# Side-chain replacements in a minibinder against 7,8-dihydroneopterin aldolase

The target was 7,8-dihydroneopterin aldolase from Eubacteriales.

Target sequence: MDSIIARGLTFKAFHGLHEQEREKGQDFKVDLEMFVDLTKAGQSDRLADTIDYARVFSLVEDLVTATRFDLIEALAENVAQSLLSVFPPLQAIEVTVFKPEAPVQGRFDYFAVKILRHRE

Starting binder: SEEDFEVLDEEALEEVEKAVREYFKSPNEEKAEKVEKALEKLMEKAKKKLRLLVMVILPTMVKFLLKDEDGNVYFLQFTKDKPPKYYFSKKKR

Every structure here, and every gain, loss or tie in binding, was estimated by computation rather than measured.

## 1. E2→D

Probably, E2→D left the binder holding the target about as tightly as before. Binder position 2 sat in a loop at the very beginning of the chain, and neither glutamate nor aspartate kept up any contact with the target. The replacement preserved the negative charge and shortened the side chain by one methylene, which would be expected to matter little away from the interface. The starting binder remained the reference, meaning the best design so far and the one on which the next replacement was made.

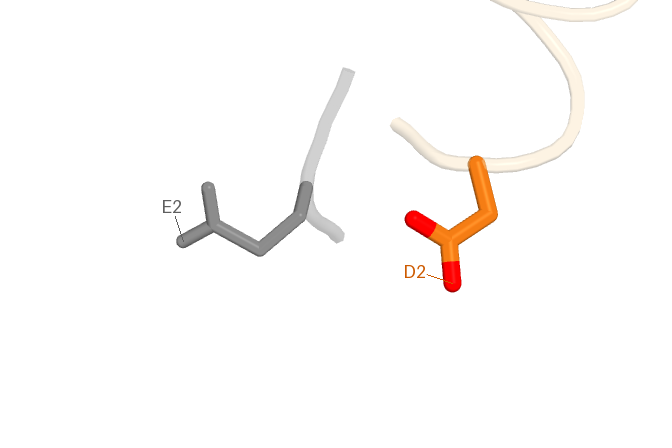
E2→D with the old binder laid onto the new pose, the old side chain in gray and the new one in orange; target residues, blue in these close-ups, are too distant to be drawn here. Each close-up shows one of several predicted models, with close polar atoms joined by dashes; the description keeps to bonds found in a majority of the models.

## 2. Y87→F

Relative to the reference, Y87→F seemed to favor complex formation in the prediction. On the binder's fourth strand, Y87 had rested against target loop residues T67 and R68 and made a hydrogen bond to the backbone of R68. Phenylalanine lay against the same residues but, lacking the hydroxyl, gave up that bond. Binder S89 also lost its hydrogen bond to the backbone of target T65.

The contacts showed only losses, so they did not explain the gain. One possibility is that the ring did the useful work, while the hydroxyl's bond did not repay the cost of taking a polar group out of water. F87 was carried forward.

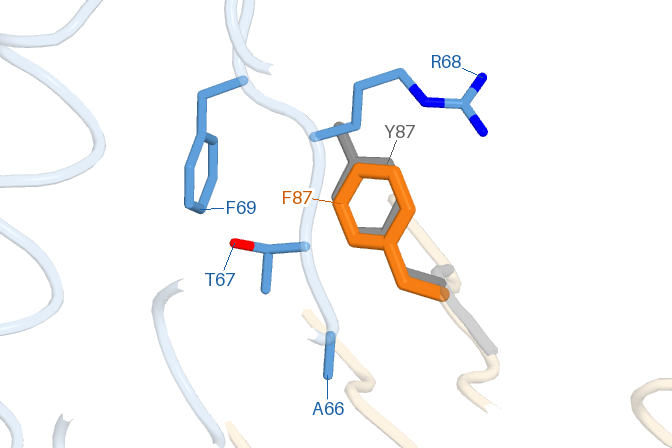
Binder Y87→F beside target A66, T67, R68 and F69.

## 3. L65→I

For predicted binding to the target, L65→I was harmful. Binder L65, on the second strand, had made a nonpolar contact with L63 in a target helix. With isoleucine, the complex could not be modelled reliably, so there were no new contacts to compare.

The two side chains have the same size and similar hydrophobicity, but isoleucine branches at the beta carbon, right beside the backbone, and leucine one carbon further out. That suggested the site was sensitive to shape. The reference kept L65.

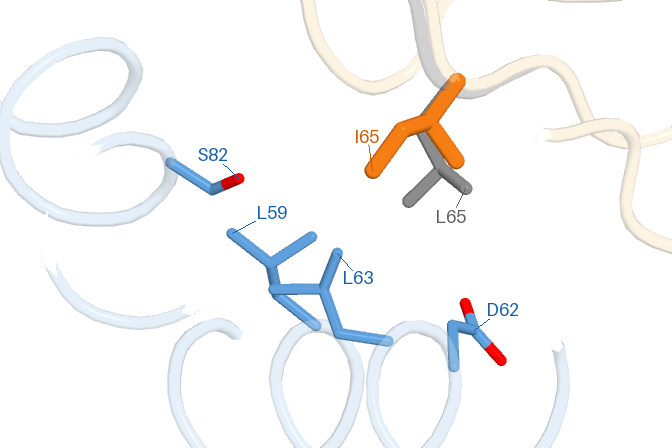
Binder L65→I with target L59, D62, L63 and S82.

## 4. Q77→W

Here's what Q77→W did to this binder: it raised the predicted affinity. Glutamine at this position on the binder's third strand had only grazed target N78. Tryptophan reached target F69 and settled against it. Other contacts appeared too, with binder K63 now lying against target S82 and binder F75 against target L63.

A broad indole ring is a natural partner for a phenylalanine, since it can cover nonpolar surface that a slim, polar glutamine leaves open. The gain plausibly came from that pairing together with the closer fit of the neighbors. This design, carrying Y87→F + Q77→W, became the reference.

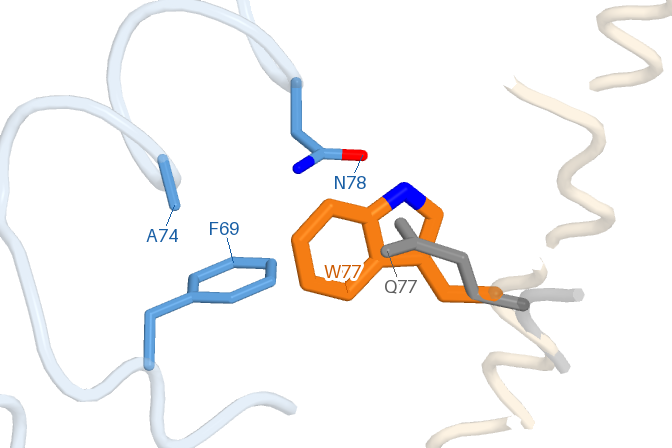
Binder Q77→W near target F69, A74 and N78.

## 5. V54→I

V54→I probably left the binder gripping the target less tightly, going by the prediction. Valine on the binder's first strand had nestled against target helix residues L59 and S82. Isoleucine kept those contacts and extended to target L63 and V86, but binder L65 lost its own contact with target L63.

The extra methyl group may have crowded the spot where L65 normally sat, so that a wider reach at one position came at a neighbor's expense. V54 stayed in the reference.

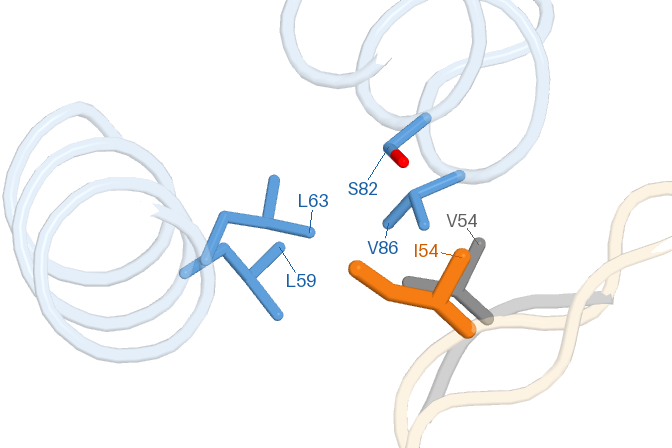
Binder V54→I among target L59, L63, S82 and V86.

## 6. F88→L

Compared with the reference, F88→L was predicted to disfavor complex formation. Binder position 88 lay on the fourth strand, and phenylalanine and leucine alike made only glancing contact with target A66, so the interface offered no explanation.

Consecutive side chains on a strand point to opposite faces, and the binder's F87 and S89 both faced the target. F88 may therefore have helped support the binder's own fold, a job that the smaller leucine could have done less well. The replacement was dropped.

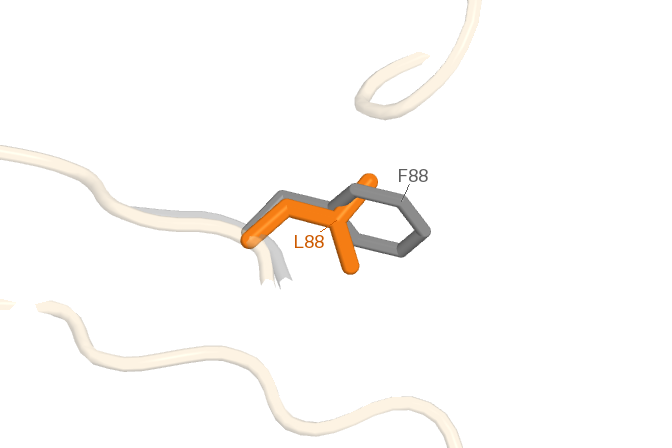
Binder F88→L, with no target residue near enough to be drawn.

## 7. W77→L

As far as modelled binding went, W77→L was detrimental. Where the tryptophan on the binder's third strand had lain against target F69, leucine hardly reached it. Binder F75 lost its contact with F69 as well, leaving that target ring with much less cover.

Taken with the earlier glutamine, this suggested that being hydrophobic was not enough at binder position 77. The site appeared to need the reach and flat face of a large aromatic ring, which may also have helped keep F75 in place. W77 was retained.

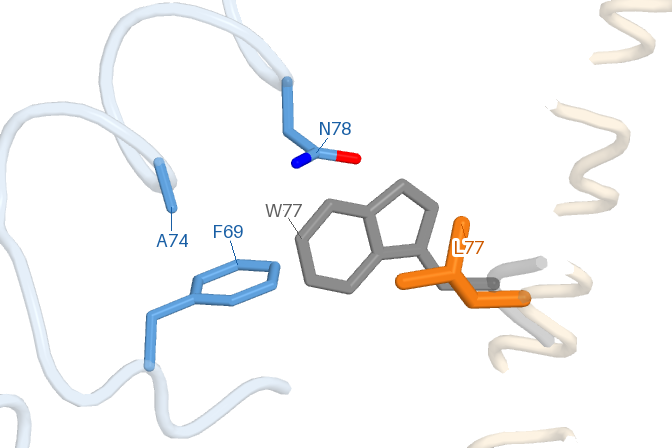
Binder W77→L near target F69, A74 and N78.

## 8. V54→W

What V54→W did to this binder was lower its predicted affinity sharply. The valine on the first strand had fitted against target L59 and S82, whereas the tryptophan design gave no trustworthy binding arrangement.

Since even isoleucine had disturbed a neighbor here, the likeliest reading was that an indole was far too bulky for the space between the binder's strand and the target's helices. Tryptophan had suited binder position 77, but there it had a gap to bridge. The reference was unchanged.

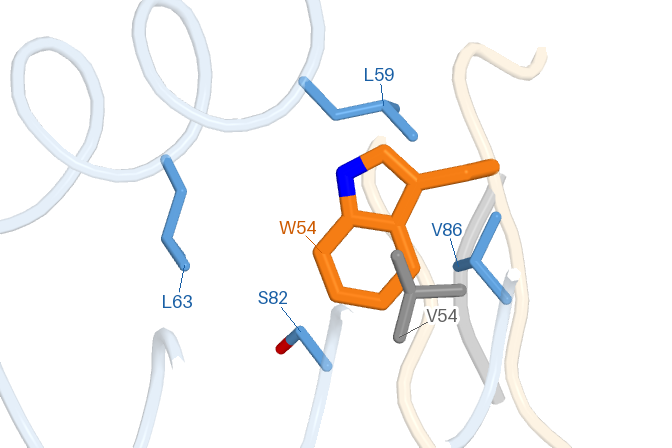
Binder V54→W with target L59, L63, S82 and V86.

## 9. F75→Y

In all likelihood, F75→Y loosened the binder's predicted hold on the target. Binder F75, on the third strand, had been in contact with target L63, T67 and F69. Tyrosine preserved all of these and added a hydrogen bond to target N78.

On contacts alone that looked like a gain, so the reason had to be inferred. A hydroxyl entering a largely nonpolar site must shed its water, and a bond to asparagine may not have covered the cost. As at binder position 87, the prediction preferred the plain ring, and F75 stayed.

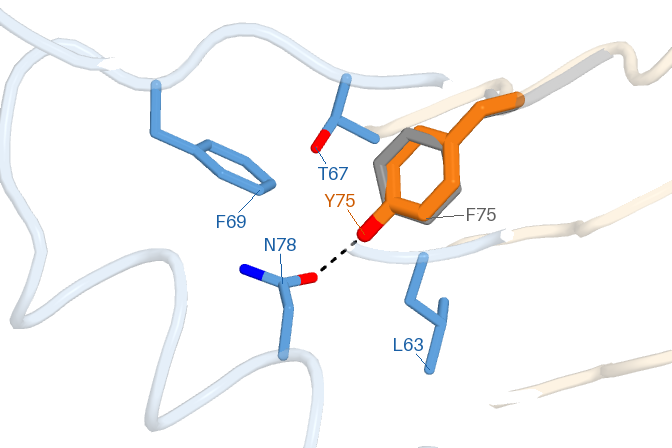
Binder F75→Y among target L63, T67, F69 and N78.

## 10. K63→R

Set against the reference, K63→R seemed to disfavor the computed complex strongly. Binder K63, on the second strand, had lain along target N78 and S82, hydrogen bonding to both and also to the backbone of N78. With arginine, the binder could not be placed on the target with any confidence.

The positive charge was preserved, so charge alone evidently did not secure the fit. Arginine is longer and ends in a wide, flat guanidinium group, which may have found no room against the target helix. The replacement was not kept.

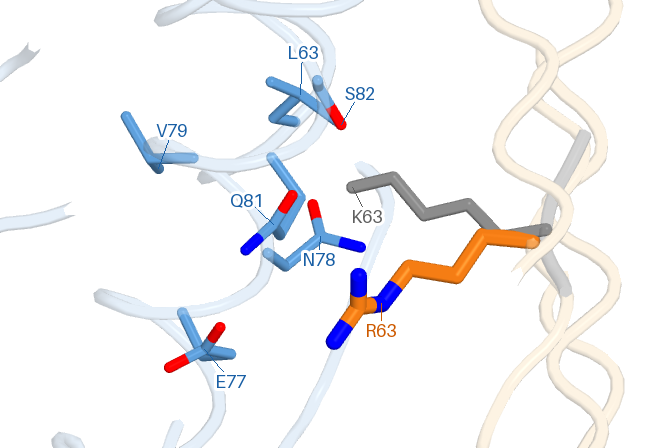
Binder K63→R facing target L63, E77, N78, V79, Q81 and S82.

## 11. V54→M

For expected binding to the target, V54→M was very harmful. Valine's contacts with target L59 and S82 had no counterpart to inspect, because the methionine design produced no dependable model of the complex.

Methionine is nonpolar and flexible, and can often adapt to an irregular pocket. It is also longer than valine and lacks the beta branch that suits a strand. Along with the isoleucine and tryptophan results, this pointed to a shallow site that favored a compact side chain. The binder kept V54.

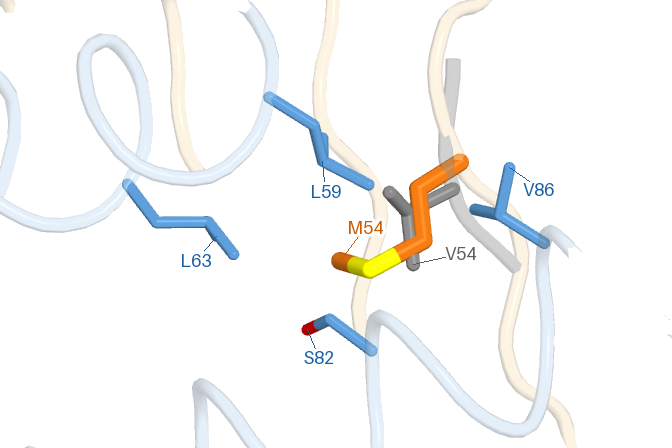
Binder V54→M with target L59, L63, S82 and V86.

## 12. K63→I

Here's what K63→I did to the predicted affinity: it raised it by a large margin. Isoleucine on the binder's second strand gave up all of lysine's hydrogen bonds and its contact with target S82, and simply rested against target N78. Around it the interface filled in, as binder M61 met target E77, binder F75 met target N78, and binder W77 met target A74.

Lysine's bonds may have been poor compensation for burying a long, charged side chain. A shorter, uncharged residue well suited to a strand could have let the sheet settle against the target helix, a reading that also fitted the result with the bulkier arginine. The reference now carried Y87→F + Q77→W + K63→I.

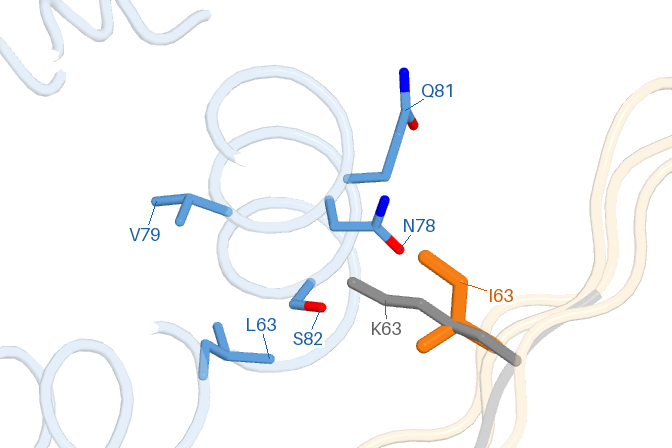
Binder K63→I facing target L63, N78, V79, Q81 and S82.

## 13. S89→Y

With S89→Y, the binder probably held the target about as tightly as the reference did in the prediction. Serine on the binder's fourth strand had touched target A66, and tyrosine kept that contact while spreading onto target T65.

Accepting so much extra bulk with no clear effect suggested an open position at the rim of the interface, where an added contact stays partly exposed to water and contributes little. S89 remained in the reference.

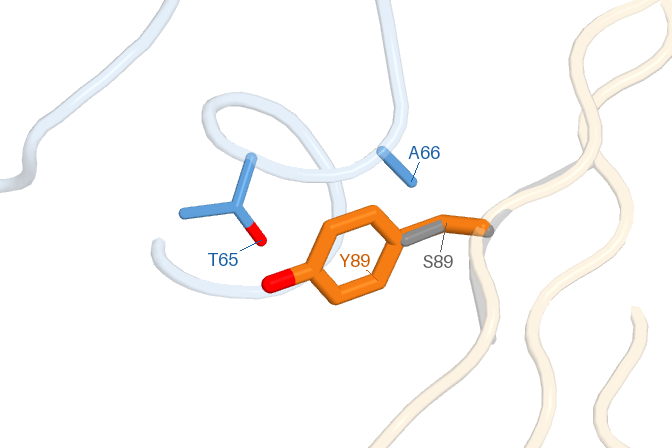
Binder S89→Y beside target T65 and A66.

## 14. L65→E

Relative to the reference, L65→E appeared to work heavily against the predicted complex. The leucine on the binder's second strand had leaned on target L63, and with glutamate no credible docked structure emerged.

A carboxylate is a poor partner for a leucine, and the nearby target D62 could have repelled it as well. Together with the isoleucine result, this implied that binder position 65 needed both nonpolar character and leucine's particular shape. L65 was retained.

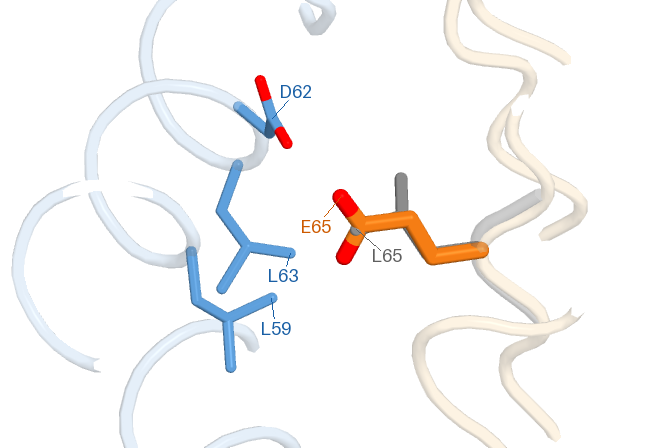
Binder L65→E, laid onto the earlier design's pose, with target L59, D62 and L63.

## 15. S89→E

For computed binding to the target, S89→E was essentially inconsequential. Glutamate on the binder's fourth strand kept serine's contact with target A66 and formed a salt bridge with target R68.

Exposed salt bridges often yield little, because water already solvates both charges well and pairing restricts two flexible side chains. Serine, tyrosine and glutamate all fared alike here, consistent with a tolerant edge position. The reference did not change.

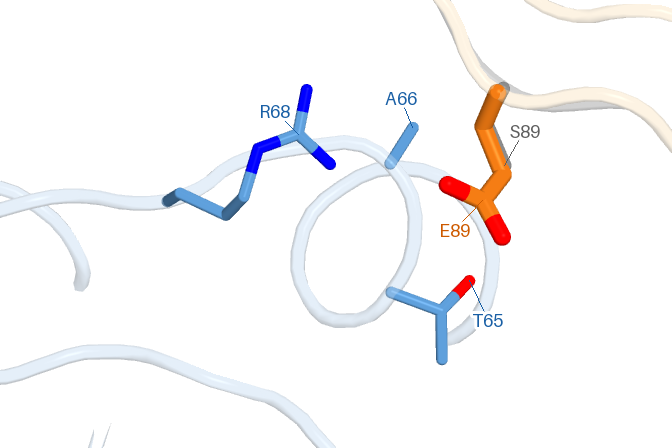
Binder S89→E near target T65, A66 and R68.

## 16. V54→I

As for what V54→I did to the current binder, it kept the predicted affinity roughly unchanged. As in design 5, isoleucine on the first strand added target L63 and V86 to valine's contacts with L59 and S82. This time, however, binder L65 did not lose its contact with target L63.

The two backgrounds differed only by K63→I, which may have adjusted the fit enough to accommodate an extra methyl group. The same replacement could thus be costly in one setting and neutral in another. With no gain, V54 stayed.

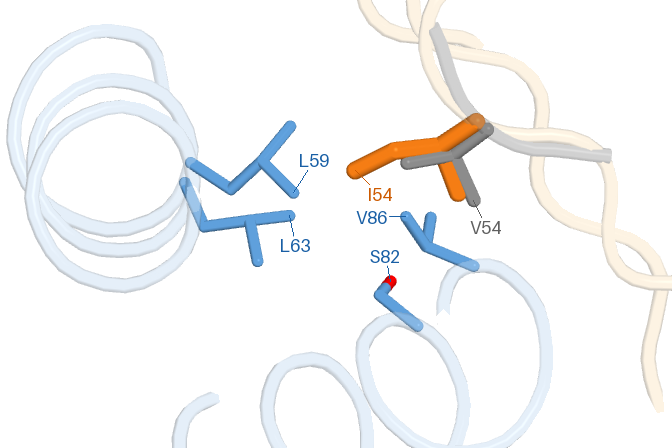
Binder V54→I among target L59, L63, S82 and V86.

## The final binder and what the target favors

The best binder overall was design 12, with Y87→F + Q77→W + K63→I. It was predicted to bind far better than the starting binder, and its interface was modelled with confidence.

Final binder: SEEDFEVLDEEALEEVEKAVREYFKSPNEEKAEKVEKALEKLMEKAKKKLRLLVMVILPTMVIFLLKDEDGNVYFLWFTKDKPPKYFFSKKKR

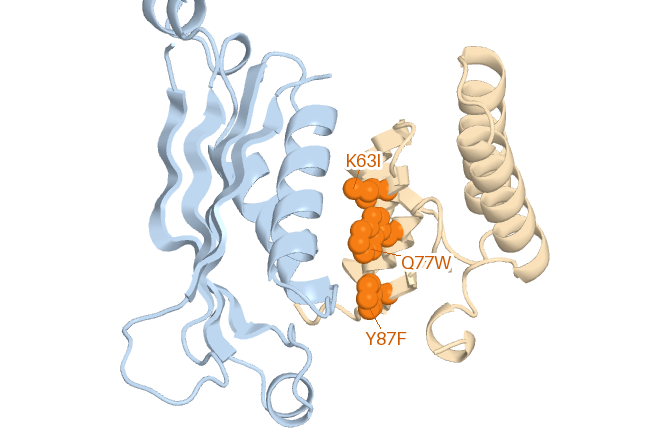
The whole final complex, with the target in pale blue, the binder in pale orange and the side chains that differ from the start as orange spheres.

The predictions favored a largely nonpolar sheet face laid across the target's helices and the loop from T67 to F69. On the binder, that meant compact V54 against target L59 and S82, leucine at 65 against target L63, and isoleucine at 63 against target N78. The aromatic positions favored phenylalanine at 75 amid target L63, T67, F69 and N78, tryptophan at 77 over target F69, A74 and N78, and phenylalanine at 87 along target T67 and R68. Binder F88 was also worth keeping, though it scarcely met the target.

Other contacts were present but never varied. Binder K67 and K91 formed salt bridges with target D62, M55 made a backbone hydrogen bond to target S85, V73 touched target A66, and V56, L58 and M61 gathered around target Q81. Binder positions 2 and 89 tolerated the replacements tried.

The predictions argued against long or bulky side chains at binder position 54, positive charge at 63, beta branching or negative charge at 65, a smaller residue at 77, and ring hydroxyls at 75 and 87. Overall, they favored a close nonpolar fit over additional hydrogen bonds or salt bridges.